# Tuning an Antibody Fv Against a Cro/Cl Family Transcriptional Regulator

The target is a Cro/Cl family transcriptional regulator from Gammaproteobacteria, and the binder is an antibody Fv made of a VH and a VL chain. Residues are numbered sequentially along each chain as shown.

Target sequence: MNTKQLKRAIFLAGGQTNLAKQVGLSQPYIWNWLNRDRCVPAEFVIPVCKATDWEVTPNQLRPDIYPNQSDGIPTKKSGKAA

Starting binder: VH: QVQLVQSGAEVKKPGSSVKVSCKASGGSISNLLISWVRQAPGQGLEWMGWILSVLDSENYAQKFQGRVIITADESSNTAYMELNSLKSEDTAVYYCAKAYNFDDENLKDSDNFAFDIWGQGTMVTVSS VL: DIVLTQTPLSLPVSLGDQASISCRSSQSLLSANGETRLHWYLQKPGQSPKLLIYKVSNRYSGVPDRFSGSGSGTDFTLKISRVEAEDLGVYFCSQVGKPFRTTFGAGTKLELK

Predicted structure:
């Protein structure tokens, strides 16, 4: 998995501790995603994207879960948010 | 220490485009968050947008969305700001400034994103 | 976007005076992590702006201790304890929002009486 988008999400959120606070975790979880797991867990993909004001998309973080560019992004139409 | 050196003054006609360069030394342009800020004569500072090319990231002020293109070229270590459809109101000094220096340790926290290094400015005059 | 209102727009002083410049934000600048990215710049005539104070109260490298910043939430102040000739120019406050979008106050010109 390419960690560039995770690094970008961390950058946009203002750092690992800042991202952790916004998703309800502590900084060591973010460090482990970046350095140990090299991915974002499925249940945190949407919270992470939201922390970036959707500048980073679910497709960019987990294309294996969100295969289309707009998957998981809120719309004004009902029923598509993951 | 990072230094930013900008291209020289330009005189442009309304409706044309300008591309101002900002060459970095003392660091790789790809790791620098470069913002562009302009100042009309006798006026204040107006932020236009930023680029951080190592992360393929950019953002533009709403006022300039669709008219400004900010790019970076790693091979020349140079950032660019292109402003299209020029009007007389675009007459200003254009500055590039560094707001952030990326590395994996900077992903920890507490970055301020203040503009700590500025280019010398580029006067762009738009007149018929 | 966030609007920063600086007062006064012009501040005439004598050398040695204390000077105080206000910056008020249209909304709170307190971020989720408890930080406030409110910065101050000085632009001397014919020069690029230079960073003075970052994150409300932190002096940038080489900035004399006669400069101090304070404030929270929406109200911020830059103080100069004893104005020197090299301090003359235009002072700008700025804020950095999400995603790192910057706005500036209109500036305060510090000038001799």
């Amino acid at each position: 998995m390419n960690t560039k988008q995770l690094k970008r999400a961390i950058f946009l959120a203002g750092g690992q501790t800042n991202l952790a606070k916004q998703v309800g975790l502590s900084q060591p979880y973010i460090w482990n995603w970046l350095n140990r797991d090299r991915c974002v867990p499925a249940e945190f993909v949407i919270p992470v994207c939201k922390a970036t004001d959707w500048e980073v998309t679910p497709n960019q973080l987990r294309p294996d879960i969100y295969p289309n560019q707009s998957d998981g992004i809120p719309t004004k139409k009902s029923g598509k948010a993951a | 220490q990072v230094q930013l050196v900008q291209s020289g003054a330009e005189v442009k006609k309304p409706g044309s485009s300008v591309k101002v360069s900002c060459k970095a030394s003392g660091g790789s342009i790809s790791n620098l968050l470069i913002s562009w800020v302009r100042q009309a004569p006798g006026q204040g500072l107006e932020w236009m947008g930023w680029i951080l090319s190592v992360l393929d990231s950019e953002n533009y002020a709403q006022k300039f969305q669709g008219r400004v293109i900010i790019t970076a070229d790693e091979s020349s270590n140079t950032a660019y700001m292109e402003l299209n459809s020029l009007k007389s109101e675009d007459t200003a000094v254009y500055y590039c400034a560094k707001a952030y220096n990326f590395d994996d340790e900077n992903l920890k926290d507490s970055d301020n994103f203040a503009f700590d290094i500025w280019g010398q400015g580029t006067m762009v005059t738009v007149s018929s | 976007d966030i609007v920063l209102t600086q007062t006064p727009l012009s501040l005439p002083v004598s050398l040695g005076d204390q000077a105080s410049i206000s910056c008020r934000s249209s909304q709170s600048l307190l971020s989720a992590n408890g930080e406030t990215r409110l910065h101050w710049y000085l632009q001397k005539p014919g020069q690029s702006p230079k960073l003075l104070i970052y994150k409300v109260s932190n002096r940038y490298s080489g900035v004399p201790d006669r400069f101090s910043g304070s404030g929270s939430g929406t109200d911020f102040t830059l103080k100069i304890s004893r104005v020197e000739a090299e301090d003359l120019g235009v002072y700008f406050c700025s804020q950095v929002g999400k995603p790192f979008r910057t706005t500036f106050g209109a500036g305060t010109k510090l000038e001799l009486k």

Every structure and every outcome below comes from a computer model, and no experiment has checked any of them.

## Trial 1: VL P99L

Now, when it comes to VL P99L, binding to the target is predicted to get better. The mutation sits in CDR-L3, one of the VL binding loops. P99 only grazes target L12, while L99 packs against target L12 and E55. The gain comes despite losses elsewhere: VH D109 gives up its packing on target G15 and its hydrogen bonds to target T17. A likely reason is that leucine offers the greasy L12 a larger greasy partner. This design becomes the current lead, so VL 99 is now leucine.

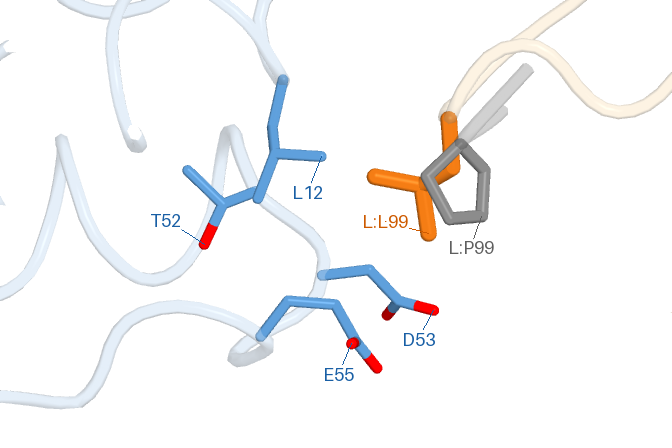
Close-up of VL P99L with the old side chain in gray, the new one in orange and target residues L12, T52, D53 and E55 in blue. Dashes in these pictures mark polar contacts in a single prediction; the text goes by what most predictions agree on, which may be fewer bonds.

## Trial 2: VH L52V, VH S57A and VL L99I

Assessed together, VH L52V, VH S57A and VL L99I give a binder predicted to underperform the current lead by a wide margin. Two of the mutations are in CDR-H2 and one is in CDR-L3. V52 still packs on target F11, as L52 does. A57 loses the hydrogen bond that S57 makes to target R8. I99 stays on target L12 but trades E55 for T52 and D53. Elsewhere, VH N106 gains hydrogen bonds to target Q16 and N35, and VH D109 touches G15, while VH L107 loses its packing on F11. The missing bond to R8 may contribute, but three mutations arrive at once and none can be singled out. The lead stays as it was.

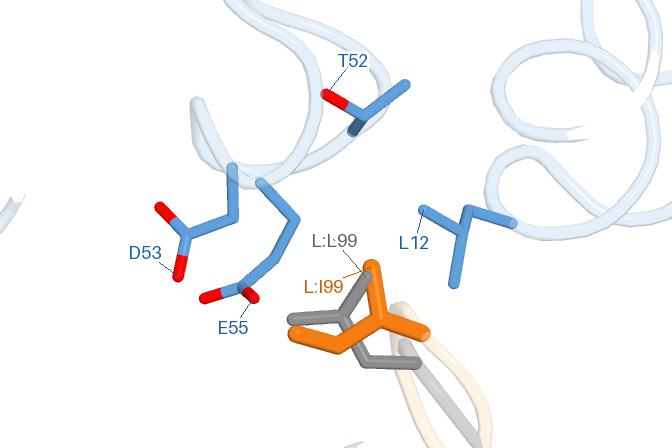
Close-up of VL L99I, with target residues L12, T52, D53 and E55.

## Trial 3: VL R37Q

Note on VL R37Q: predicted binding stays about where it was. R37 lies in CDR-L1 and only brushes target G14; Q37 has no lasting contact with the target. Around it, VH D109 gains a hydrogen bond to target T17 and VH F113 loses its packing on target F11. Since the arginine does so little at the interface, giving up its positive charge probably costs little. The current lead is kept.

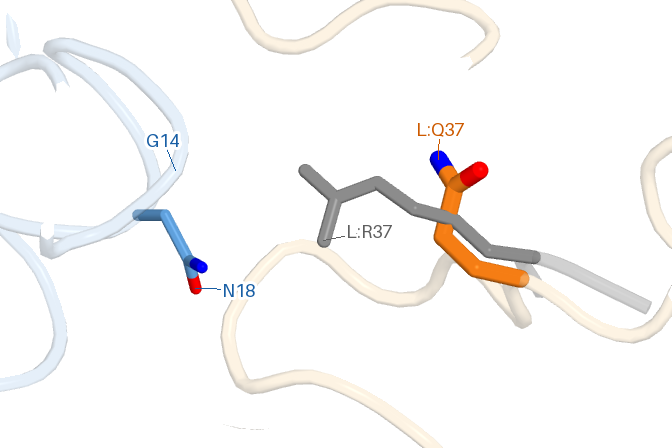
Close-up of VL R37Q, with target residues G14 and N18.

## Trial 4: VH F113H

The predicted interface for VH F113H against the target is likely about equal to that of the current lead. In CDR-H3, F113 packs on target F11, and H113 makes no steady contact at all. Meanwhile VH S57 packs on target R8, VH D109 forms hydrogen bonds to target T17, and VL L99 lets go of target E55. Several other binder residues also cover F11, so this one aromatic contact may be dispensable. The lead does not change.

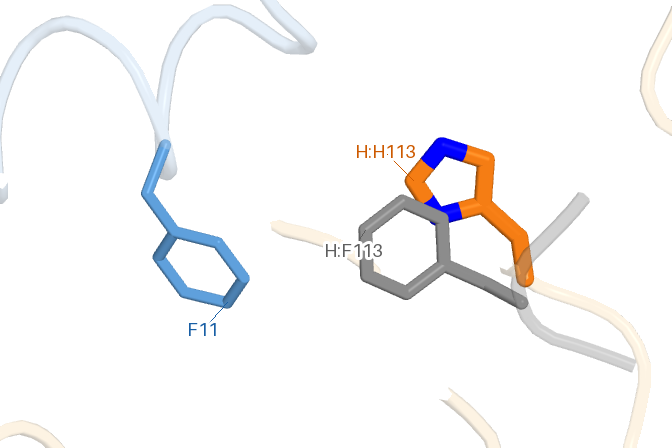
Close-up of VH F113H, with target residue F11.

## Trial 5: VL L99Y

Against the target, the VL L99Y variant is predicted to perform worse than the current lead. L99 packs on target L12 and E55. Y99 keeps L12, swaps E55 for T52 and D53, and adds a hydrogen bond from its side chain to the backbone of target A51. VH S57 also packs on target R8. On paper the tyrosine has more contacts, so the contacts do not explain the drop. The lead keeps its leucine.

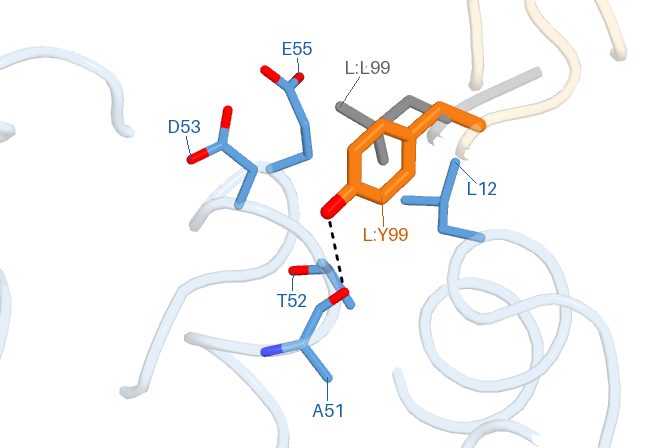
Close-up of VL L99Y, with target residues L12, A51, T52, D53 and E55.

## Trial 6: VH D56S

Relative to the current lead, VH D56S probably binds about the same. D56, in CDR-H2, forms a salt bridge with target K4. S56 has no charge, but it still makes a hydrogen bond to K4. VH D109 also picks up packing on target G15 and hydrogen bonds to the backbone of target Q16 and T17. A polar partner for the lysine may be enough here, even without a negative charge. The current lead carries on with D56.

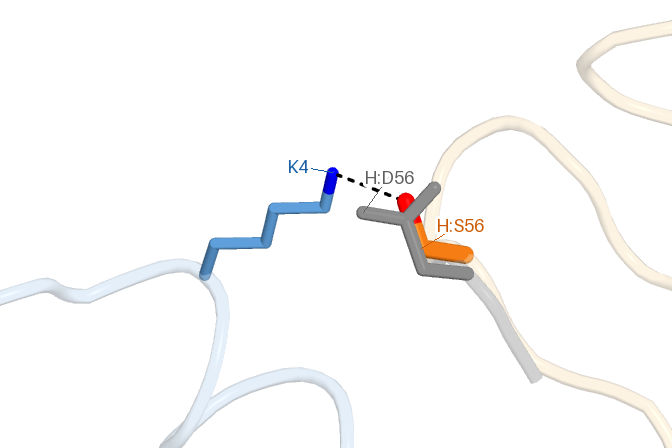
Close-up of VH D56S, with target residue K4.

## Trial 7: VL S31G, VL L99Y and VL F100M

Now, when it comes to VL S31G, L99Y and F100M together, binding to the target is predicted to stay about where it was. At position 31 in CDR-L1, serine and glycine alike just graze target N18. In CDR-L3, Y99 packs on target L12, T52 and D53 in place of L12 and E55, and its backbone hydrogen-bonds with that of L12. M100 stays on target F11 and G14 but gives up the contact F100 has with L12.

Elsewhere, VH S57 packs on target R8 and VH D109 bonds to the backbone of target Q16 and T17, while VH L107 loses a backbone bond with Q16 and VL N33 loses its packing on N18. L99Y alone is predicted to be worse, so something in this combination may offset it, though the trial cannot say what. The lead stands.

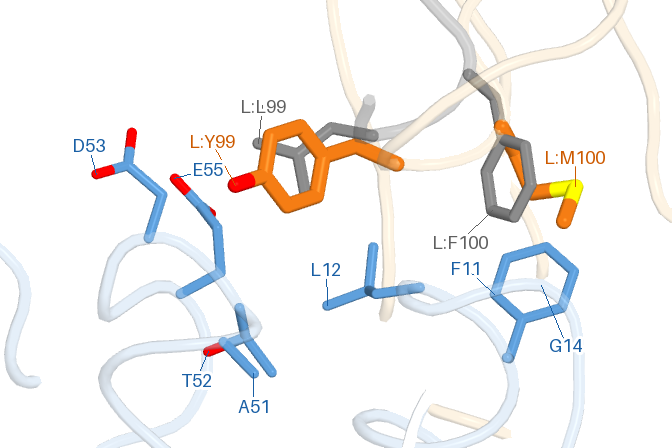
Close-up of VL L99Y and F100M, with target residues F11, L12, G14, A51, T52, D53 and E55.

## Trial 8: VH L107I

Assessed on its own, VH L107I gives a binder predicted to perform about like the current lead. This CDR-H3 residue packs on target K7, I10 and F11, and isoleucine keeps all three contacts. It also keeps the backbone-to-backbone hydrogen bond with target Q16, losing only a second bond from its backbone to that residue. VH S57 gains packing on target R8, and VH D109 gains contacts with T17. Leucine and isoleucine are similar in size and greasiness, which probably explains the tie. The lead is unchanged.

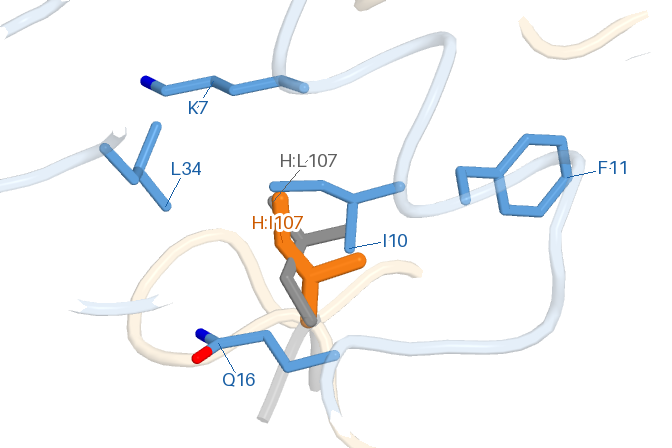
Close-up of VH L107I, with target residues K7, I10, F11, Q16 and L34.

## Trial 9: VH L55V, VH S57T and VL L99F

Note on VH L55V, VH S57T and VL L99F combined: predicted binding goes down by a large amount. In CDR-H2, L55 packs on target F11, but V55 packs on target K7 instead. T57 keeps the hydrogen bond to target R8 and packs on it too. In CDR-L3, F99 holds target L12 and exchanges E55 for T52 and D53.

VH F102 gains packing on F11 and VH N106 gains a bond to Q16. Against that, VH Y100 loses F11, VH D104 loses its salt bridge with K7, and VL F100 loses L12. The shorter valine may be less able to cover F11, but the three mutations are not separated. The lead remains.

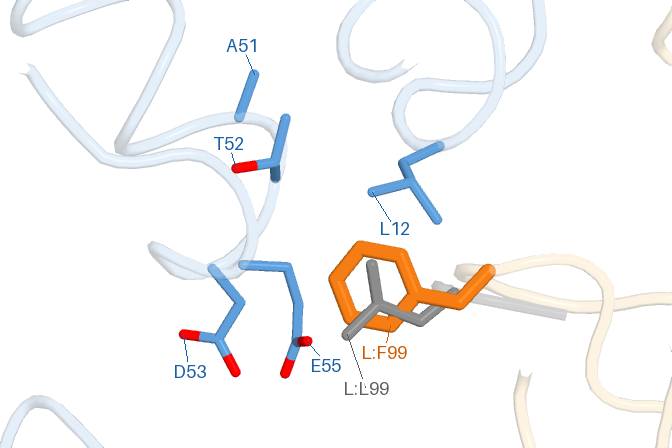
Close-up of VL L99F, with target residues L12, A51, T52, D53 and E55.

## Trial 10: VH L55P

The predicted interface for VH L55P against the target is likely far worse than that of the current lead. L55 packs on target F11, whereas P55 rests on target K4. The salt bridge from VH D56 to K4 disappears, VH Y100 comes off F11, and VL L99 comes off E55. Here a single mutation is responsible. Losing leucine's greasy contact with F11 is a plausible cause, along with the disturbance around it. The lead keeps L55.

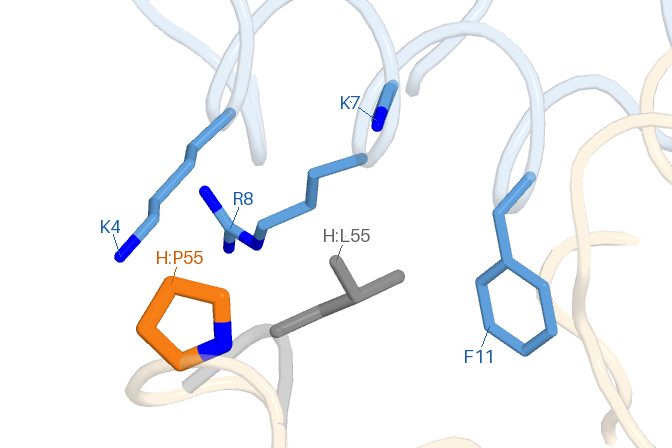
Close-up of VH L55P, with target residues K4, K7, R8 and F11.

## Trial 11: VL L99T

Against the target, the VL L99T variant is predicted to perform worse than the current lead. T99 touches the same two target residues as L99, namely L12 and E55. There are even gains nearby: VH S57 packs on target R8, and VL K98 hydrogen-bonds to the backbone of target K50. Threonine is smaller and more polar than leucine, so it is probably a poorer match for L12. The lead stays put.

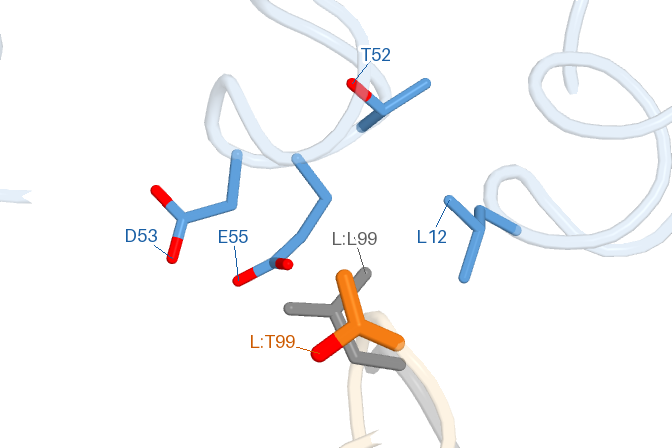
Close-up of VL L99T, with target residues L12, T52, D53 and E55.

## Trial 12: VH D56E

Relative to the current lead, VH D56E probably binds about the same. D56 forms a salt bridge with target K4, and so does E56. The only other change is that VL L99 adds packing on target D53. Both side chains carry a negative charge, which likely accounts for the even result. D56 is retained in the lead.

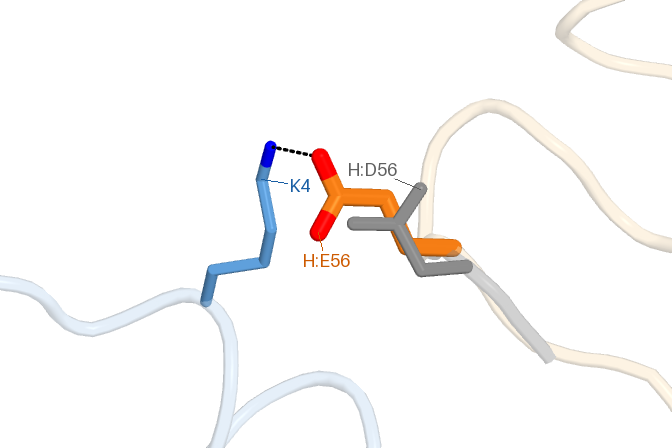
Close-up of VH D56E, with target residue K4.

## Trial 13: VH L55F, VL R37Q and VL L99V

Now, when it comes to VH L55F, VL R37Q and VL L99V together, binding to the target is predicted to stay about where it was. F55 spreads over target K4, K7, R8 and F11, where L55 packs on F11 alone. Q37 loses the faint touch on target G14. V99 keeps target L12 and swaps E55 for T52.

VH S57 also packs on R8 and VH D109 bonds to T17, while VH F113 leaves F11. R37Q alone is predicted to be neutral, so the open question is how F55 and V99 balance, and this trial cannot settle it. The lead is still the same.

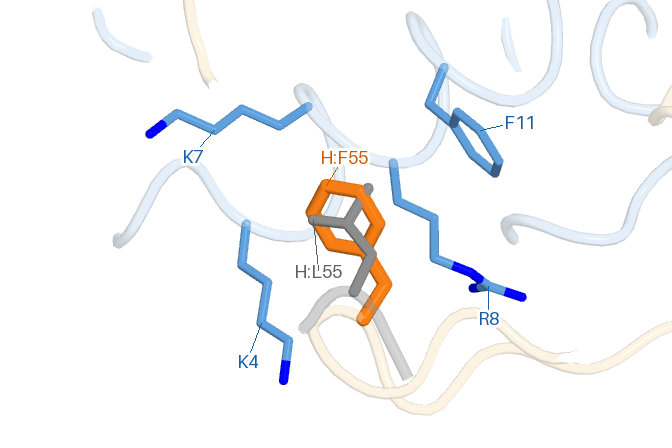
Close-up of VH L55F, with target residues K4, K7, R8 and F11.

## Trial 14: VH D109Y

Assessed on its own, VH D109Y gives a binder predicted to outperform the current lead. In the lead, this CDR-H3 aspartate has no steady contact with the target. Y109 does little more than skim target G14, G15 and Q16. The clearer changes are next door: the backbone of VH K108 now hydrogen-bonds with the backbone of target Q16 and T17, and VH L55 packs on target R8. The benefit may therefore come mostly through the neighboring residue. This design becomes the current lead, carrying VL L99 and VH Y109.

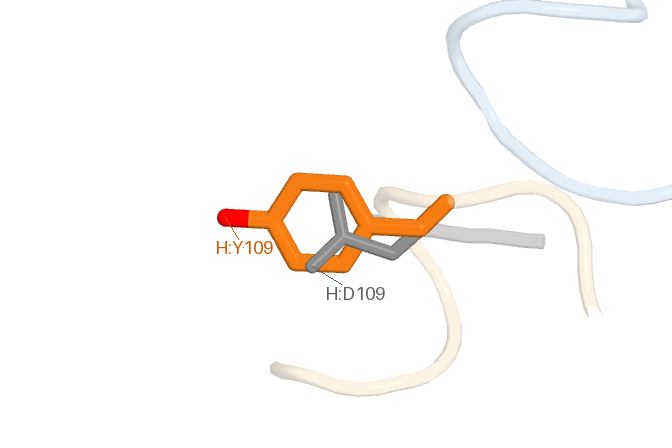
Close-up of VH D109Y; no target residue is close enough to be drawn.

## Trial 15: VH W50M

Note on VH W50M: predicted binding goes down by a large amount. W50, in CDR-H2, packs on target F11 and L12; M50 reaches only F11. VH K108 also loses its backbone bonds with target Q16 and T17 and its packing on Q16. Methionine lacks tryptophan's broad aromatic surface, so it probably covers this greasy patch less well. The lead keeps W50.

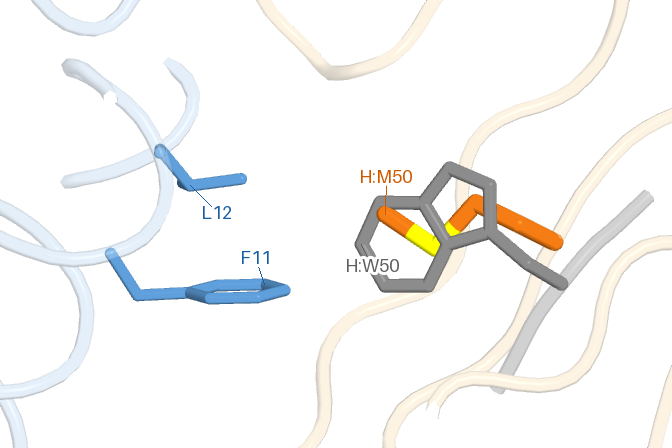
Close-up of VH W50M, with target residues F11 and L12.

## Trial 16: VH L33A, VH V54T and VL L99P

The predicted interface for VH L33A, VH V54T and VL L99P against the target is likely worse than that of the current lead. In CDR-H1, L33 packs on target F11, and A33 does not touch the target steadily. In CDR-H2, V54 and T54 both just skim target K4. In CDR-L3, P99 restores the starting residue and returns to a glancing touch on L12, without E55. Two greasy contacts shrink at once, which may explain the drop, but their shares cannot be separated. The lead holds.

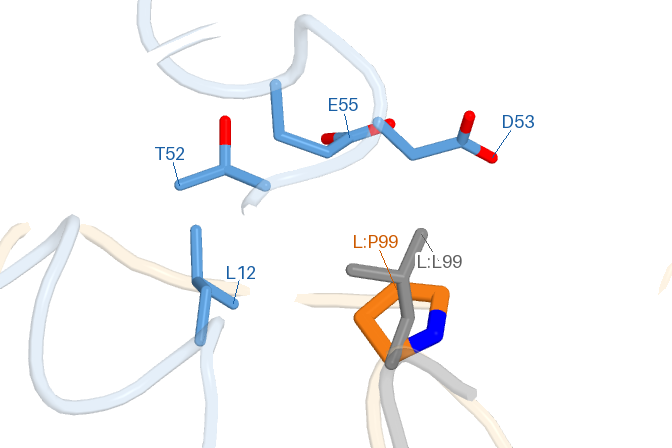
Close-up of VL L99P, with target residues L12, T52, D53 and E55.

## Trial 17: VH F102Y, VH D103S and VH F113Y

Against the target, the variant with VH F102Y, D103S and F113Y is predicted to perform better than the current lead. All three mutations are in CDR-H3. F102 and Y102 both barely meet target K7, and neither D103 nor S103 has a steady contact. F113 packs on target F11, while Y113 leaves it and lightly touches G14 and G15. These contacts do not explain the gain, and no single mutation can claim it. This design becomes the current lead.

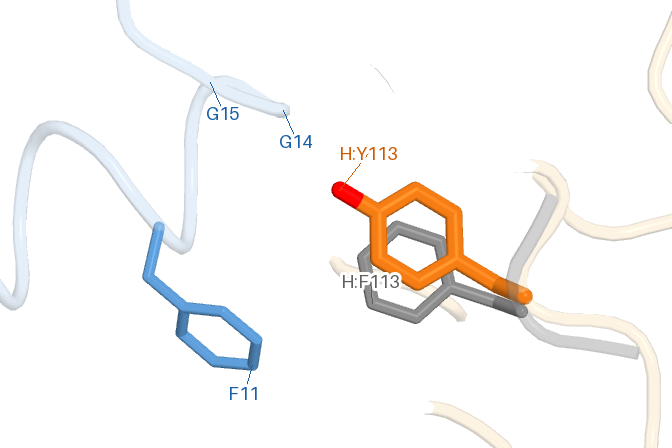
Close-up of VH F113Y, with target residues F11, G14 and G15.

## The final design

The last lead is also the best design overall, and it is predicted to bind far better than the start. It carries VL P99L and VH D109Y, F102Y, D103S and F113Y.

Final binder: VH: QVQLVQSGAEVKKPGSSVKVSCKASGGSISNLLISWVRQAPGQGLEWMGWILSVLDSENYAQKFQGRVIITADESSNTAYMELNSLKSEDTAVYYCAKAYNYSDENLKYSDNYAFDIWGQGTMVTVSS VL: DIVLTQTPLSLPVSLGDQASISCRSSQSLLSANGETRLHWYLQKPGQSPKLLIYKVSNRYSGVPDRFSGSGSGTDFTLKISRVEAEDLGVYFCSQVGKLFRTTFGAGTKLELK

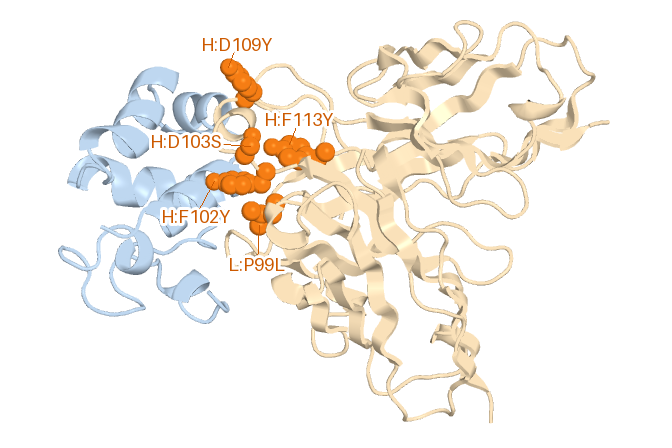
The whole final complex, with the target in pale blue, the binder in pale orange and the side chains that differ from the start as orange spheres.

## What this target wants from a binder

The predictions favor a greasy, partly aromatic surface over target F11 and L12. VH W50 is central: it needs a broad aromatic side chain, and methionine is predicted to be far worse. VH L55 should stay greasy and able to reach F11. Proline fails badly there, valine appears only in a losing group, and phenylalanine appears in a group that breaks even. VH L33 and L52 also pack on F11, but they change only in losing groups, so keeping them is the cautious choice. At VH 107, leucine and isoleucine look interchangeable.

At VL 99, facing L12, leucine is the best supported choice. It beats proline, and threonine and tyrosine alone are both worse. Isoleucine, valine and phenylalanine are tried only in company, so their own effects stay open.

Around the greasy center, target K4 wants a polar or negative partner: aspartate, glutamate and serine at VH 56 all come out about even. VH S57 meets target R8 and VH D104 meets K7; neither is tested alone, so leaving them in place is prudent.

In CDR-H3, the predictions favor tyrosine over aspartate at VH 109, perhaps because it helps the K108 backbone meet target Q16 and T17. VH 113 can leave F11 without a predicted loss, and VL 37 tolerates glutamine.

What to avoid is proline at VH 55, a slimmer side chain at VH 50, and a small or polar one at VL 99. Avoid, too, judging a mutation by its number of contacts: L99Y adds some and is still predicted to be worse.